Nanobody substitutions against a Spirulina DNA-binding protein

The target was a DNA-binding protein from Spirulina, possibly a single domain of it.

Target sequence: MWGLTGCGAIADRFTTGGQISHIEAQQAGQSIRLEGQVTQQAAFLEGGAYEVEDSSGRIWVLTTGELPAVGDRLTIQGEIVYEDIGIEGMGEVYIRELERQSR

Starting nanobody, numbered sequentially: QVQLVESGGGLVQAGGSLRLSCAASGFTISGFVMAWYRQAPGKEREWVAAINGDGSFTKYADSVKGRFTISRDNAKNTVYLQMNSLKPEDTAVYYCYVTIGEEYWGQGTQVTVSA

A model of the two together, with the target as the first chain:
Amino acid sequence: MWGLTGCGAIADRFTTGGQISHIEAQQAGQSIRLEGQVTQQAAFLEGGAYEVEDSSGRIWVLTTGELPAVGDRLTIQGEIVYEDIGIEGMGEVYIRELERQSR
Amino acid sequence: QVQLVESGGGLVQAGGSLRLSCAASGFTISGFVMAWYRQAPGKEREWVAAINGDGSFTKYADSVKGRFTISRDNAKNTVYLQMNSLKPEDTAVYYCYVTIGEEYWGQGTQVTVSA
Repeated sequence: MWGLTGCGAIADRFTTGGQISHIEAQQAGQSIRLEGQVTQQAAFLEGGAYEVEDSSGRIWVLTTGELPAVGDRLTIQGEIVYEDIGIEGMGEVYIRELERQSR
Repeated sequence: QVQLVESGGGLVQAGGSLRLSCAASGFTISGFVMAWYRQAPGKEREWVAAINGDGSFTKYADSVKGRFTISRDNAKNTVYLQMNSLKPEDTAVYYCYVTIGEEYWGQGTQVTVSA
């Protein structure tokens, strides 16, 4: 237990709902599993981004695959990423999608 | 598709003011850091100002602090740069910027400040 308290333990203890507001830049590189509803999307040349909302907040998820439809409820496994614009304090946290399941 | 379109540039005398607008389409700007950069002839592009996703935090390059104000109007999907007390060294093409996993730039708007 103690020797496994790193990122793996956090991922194993993932809980659904109310999780988005707790995601912070310091967690970049950690895996996460979250659930929510797609509220909007933006298509890129390949893949795109979609916003997911749960009871606590909203977060963008980047995918290389097909975008889900607005209104879809999803379970998402991804990696927490912090991307700044090269200016300290001016960045946003997003999720890099690894897998998703429709609900 | 994500698109940023700047407007409001022009010729102004030193000491004057201009307000630049950046209209976004293809996404809602809410939740993203938006920024202004500028590039003077023969120089590298430099950061000017940034505003966080909900508008609660702004930051400025030292050269413009106290003279320029970045703001956002999420209902109009638009970011602004109010430029006051303009100086000839502010002459540049001004670019709107966002990153959503990839960088997106507007086409730029020319600002020219005459002595």

All structures and effects below came from comparing computer-predicted complexes, and none was measured.

The first candidate carried T58D in CDR2, where the threonine only grazed target M90. Predicted binding was essentially unchanged, and the starting design remained the parent sequence. The aspartate was just as peripheral, so its charge probably had little to act on.

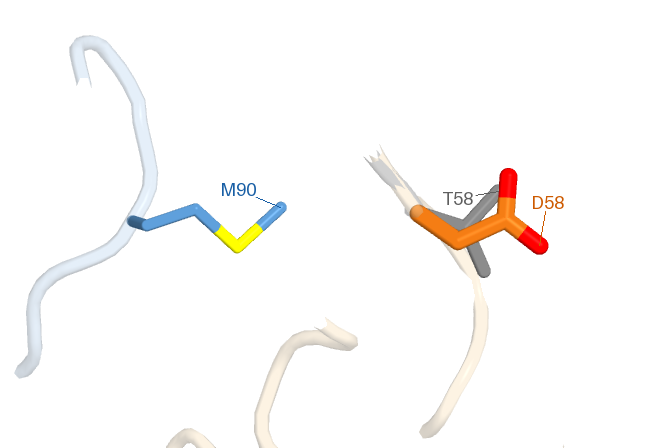
T58D beside target M90, with the old side chain in gray, the new one in orange and target residues in blue. Dashes in these pictures mark polar contacts in a single prediction; only those that persist from model to model count as bonds in the text.

N52R replaced another CDR2 residue at the fringe of target M90. This candidate was predicted to bind more tightly and became the parent sequence. The arginine lay against M90, hydrogen-bonded to the target's G91 backbone and formed a salt bridge with its E92. A long side chain with a positive tip likely suited this pairing of a hydrophobic and an acidic residue, outweighing a lost hydrogen bond from binder Y37 to the target's I85 backbone.

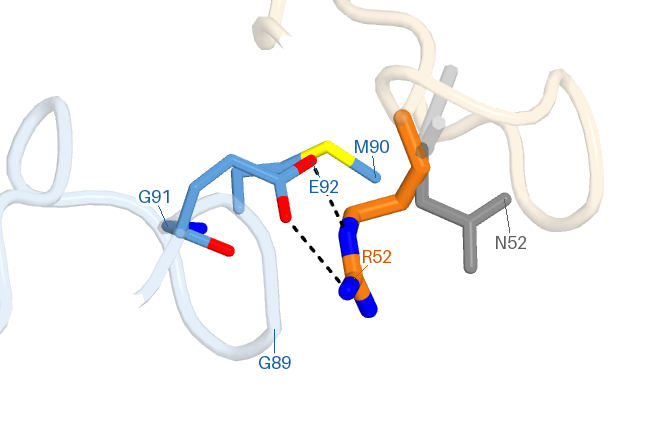
N52R with target G89, M90, G91 and E92.

In CDR1, F32Y added a hydroxyl to a ring that rested against target W60. The substitution was predicted to impair binding and was dropped. The tyrosine left W60 and only brushed target E92, while binder V2, T28 and R52 lost contacts with target F44, Q40 and G91, respectively. The hydroxyl may have been hard to accommodate on this aromatic surface.

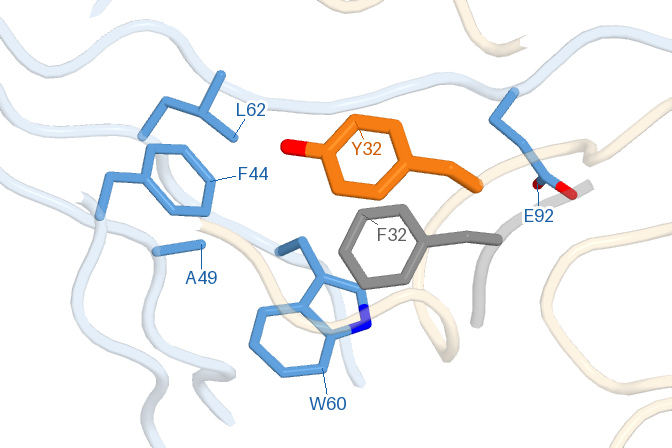
F32Y with target F44, W60, L62 and E92.

F32W exchanged the same W60-facing phenylalanine for tryptophan. The candidate was predicted to bind more tightly, and W32 joined R52 in the parent sequence. The broader ring system reached both W60 and Y94 of the target, and covering more aromatic surface probably explained the gain. Elsewhere, binder F57 met target G89, and binder T28 lost its hydrogen bond to Q40.

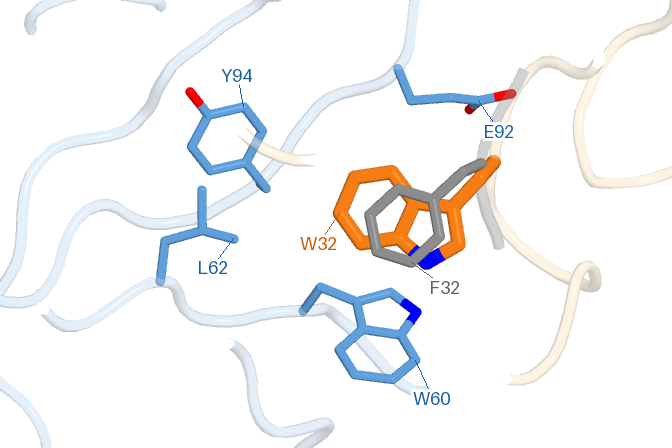
F32W with target W60, L62, E92 and Y94.

A50Y altered a CDR2 alanine whose methyl group sat against target M90. It was predicted to impair binding severely and was discarded. The complex could not be modelled reliably, so there were no new contacts to interpret. Plausibly, the space beside M90 was too small for a ring.

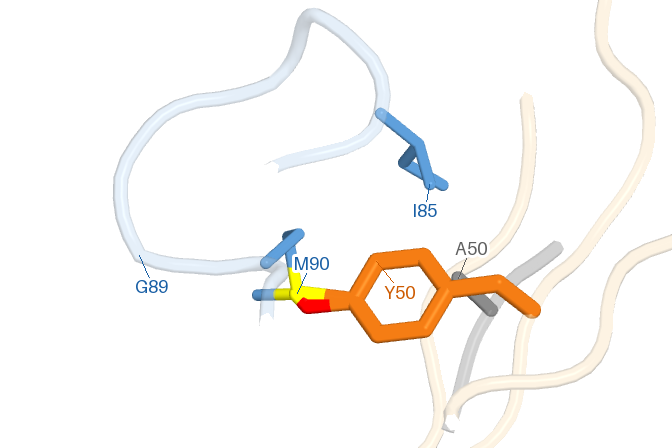
A50Y with target I85, G89 and M90.

G26K put a lysine in CDR1, where the glycine had skimmed target Q41 and A42. Predicted binding stayed about level, and the parent sequence was retained. The lysine made the same marginal contacts, apparently finding no partner for its charge. Binder F57 lost touch with target G89 at no evident cost.

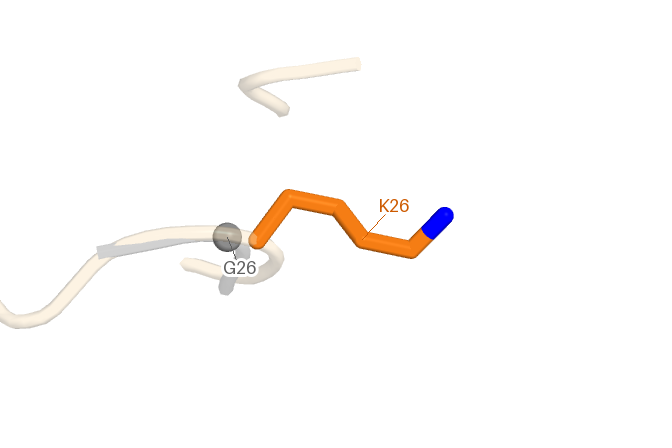
G26K, with no target residue close enough to be drawn.

F57L/Y104F combined substitutions in CDR2, where F57 lay against target G89 and M90, and CDR3, where Y104 met target F44. The pair made no clear difference to predicted binding and was not kept. L57 preserved both contacts, whereas F104 only grazed F44. Binder T28 regained its bond to Q40, and binder K59 reached M90. Either both positions were tolerant or small effects cancelled.

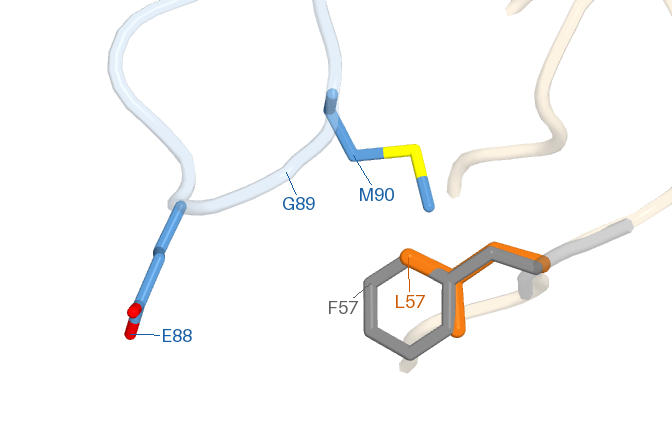
F57L with target E88, G89 and M90.

V33S changed a CDR1 valine nestled among target I85, M90, G91 and E92. The candidate was predicted to bind more weakly, so valine stayed. Serine still touched I85 and E92, and it hydrogen-bonded to E92 and the M90 backbone, but the close fit against M90 and G91 was gone, as was binder F57's contact with G89. The new polar bonds probably could not repay the loss of snug hydrophobic contact.

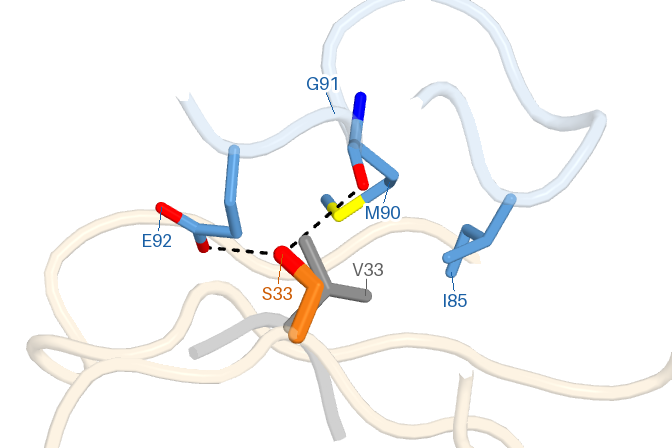
V33S with target I85, M90, G91 and E92.

F27I/T99R involved F27 in CDR1, which scarcely reached target A42, and T99 in CDR3, which touched and hydrogen-bonded to target E83. Together they were predicted to improve binding, and both entered the parent sequence. I27 settled against target A42 and W60, while R99 lay along E83 and formed a salt bridge with it. Binder W32 also reached L62 and T28 recovered its bond to Q40, though F57 left G89. Better hydrophobic fit and charge pairing were both plausible causes, but neither substitution was tested alone.

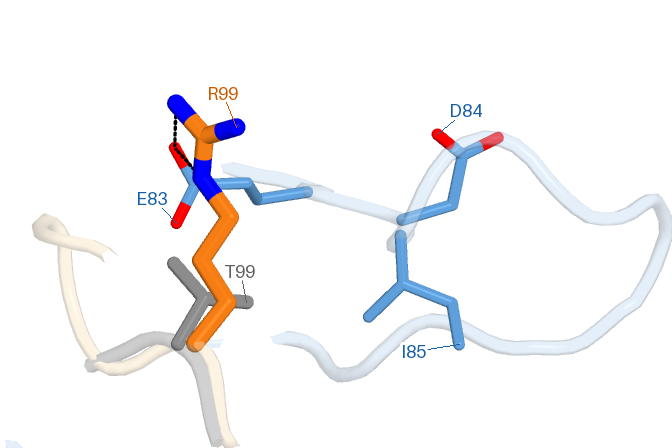
T99R with target E83, D84 and I85.

F57V/R99S shortened two binder side chains, one resting on target M90 and the other paired with target E83. The combination was predicted to impair binding and was set aside. V57 still met M90, but S99 lost E83 and only brushed I85. Binder K59 also left I87, and the backbone of binder G101 lost a hydrogen bond to E83. Losing these E83 interactions seemed the likelier cause, although the valine's share could not be separated.

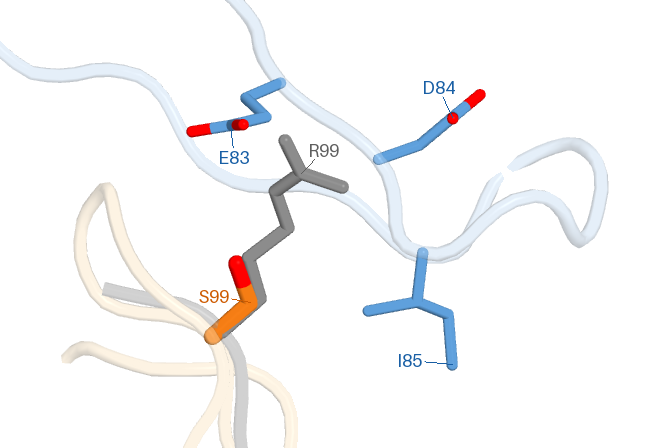
R99S with target E83, D84 and I85.

F57K on its own replaced the ring lying against target M90. The candidate was predicted to bind about as tightly as the parent sequence, which was left unchanged. Lysine kept the M90 contact, presumably through its hydrocarbon stem, while binder K59 lost I87. Position 57 did not appear to need an aromatic ring.

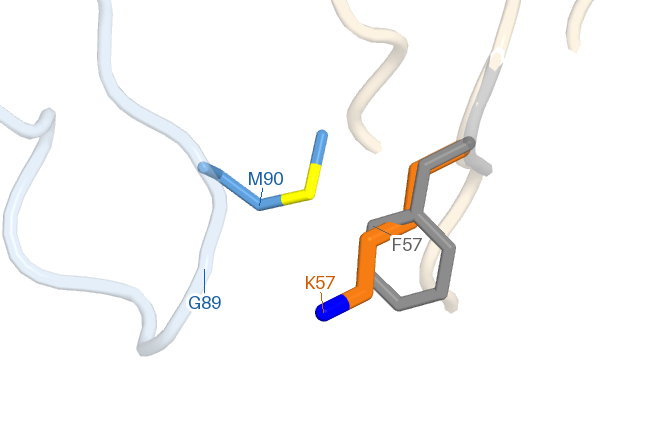
F57K with target G89 and M90.

G101D added a side chain to the CDR3 glycine whose backbone hydrogen-bonded to target E83. Predicted binding hardly moved, and the substitution was not adopted. The aspartate preserved that bond and touched target L62, but placed its negative charge near E83. The extra contact and the repulsion may have offset each other.

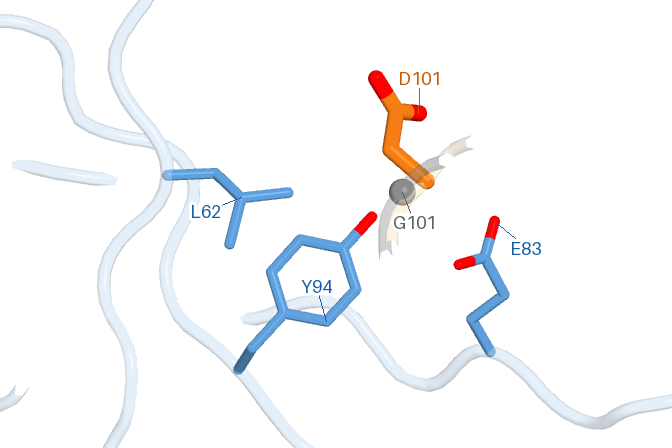
G101D with target L62, E83 and Y94.

Next door, I100N replaced an isoleucine that leaned on target F44. The candidate was predicted to bind more weakly and went no further. Asparagine still touched F44, and binder E102 and R99 gained contacts with F44 and I85, respectively, while W32 lost L62. A polar amide was probably a poorer partner for the phenyl ring than a hydrocarbon side chain.

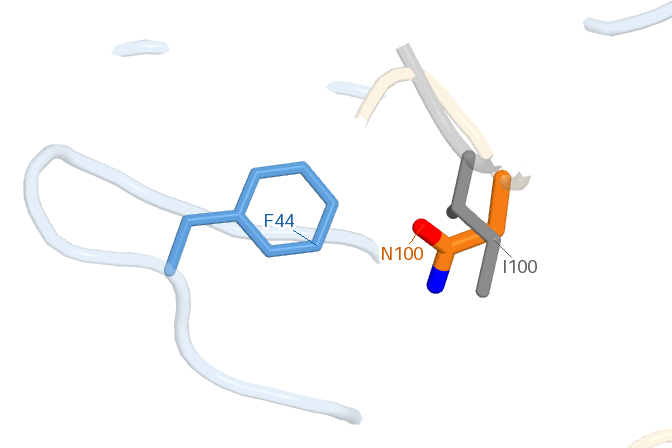
I100N with target F44.

I27F/W32Y changed two CDR1 residues, with I27 touching target A42 and W60, and W32 spanning target W60, L62 and Y94. This candidate was predicted to bind much more weakly, and the parent sequence stood. F27 only grazed A42, and Y32 retained W60 alone. Binder R52 also lost its bonds to G91 and E92, and R99 no longer lay closely along E83. Poorer coverage around W60 may have unsettled the wider interface. This agreed with the earlier F32Y result, though the loss could not be divided between the two substitutions.

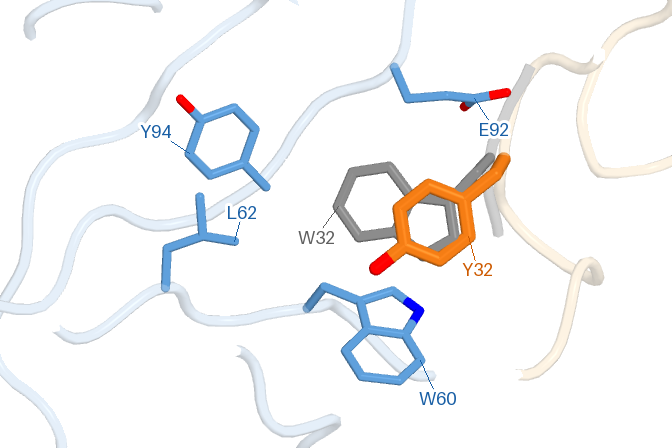
W32Y with target W60, L62, E92 and Y94.

V33I added one carbon to the valine surrounded by target I85, M90, G91 and E92. It was predicted to impair binding and was not carried forward. Isoleucine touched the same residues, but binder R52 lost its hydrogen bond to the G91 backbone. Taken with V33S, this suggested a closely fitted site, in which serine filled too little space and isoleucine crowded its neighbors.

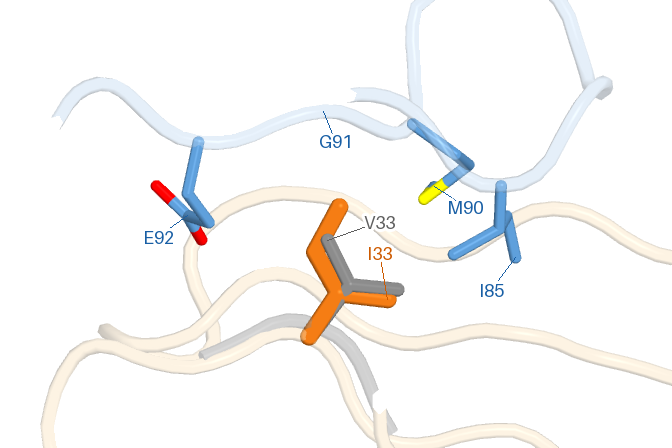
V33I with target I85, M90, G91 and E92.

K59G removed a CDR2 side chain that touched target I87 and hydrogen-bonded to the target's E88 backbone. Predicted binding was about the same, and the lysine was kept. Glycine lost both interactions and made only a faint contact with M90. The contacts did not explain why this cost so little.

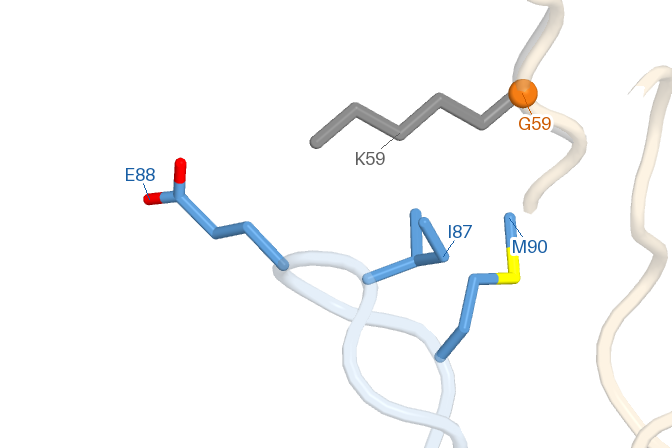
K59G with target I87, E88 and M90.

The best design overall carried F27I/F32W/N52R/T99R and was predicted to bind much more tightly than the starting nanobody, with a confidently modelled interface.

Final sequence: QVQLVESGGGLVQAGGSLRLSCAASGITISGWVMAWYRQAPGKEREWVAAIRGDGSFTKYADSVKGRFTISRDNAKNTVYLQMNSLKPEDTAVYYCYVRIGEEYWGQGTQVTVSA

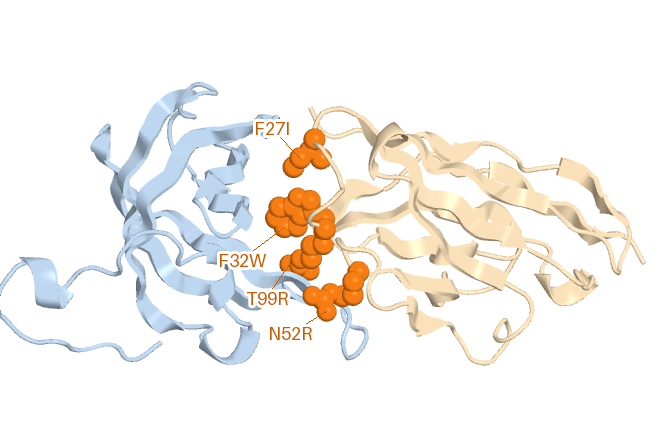
The final complex, with the target in pale blue, the binder in pale orange and side chains that differ from the start as orange spheres.

Overall, the predictions favored hydrophobic coverage of the target's strands, combined with positive charges that reached its glutamates. Tryptophan at binder position 32 covered target W60, L62 and Y94, and arginine at 52 engaged M90, G91 and E92. Isoleucine at 27, against A42 and W60, and arginine at 99, paired with E83, were favored as a pair. The target's loops were best met by valine at 33, a small residue at 50 beside M90, and a hydrophobic residue at 100 against F44. Supporting contacts ran from binder T28 to Q40, W47 to I87, Y97 to I85, and the G53 and G101 backbones to E92 and E83.

Binder positions 26, 57, 58, 59 and 101 tolerated substitution without predicted gain. The predictions argued against tyrosine at 32 or 50, a smaller polar or a bulkier residue at 33, asparagine at 100, and probably giving up the salt bridge from position 99.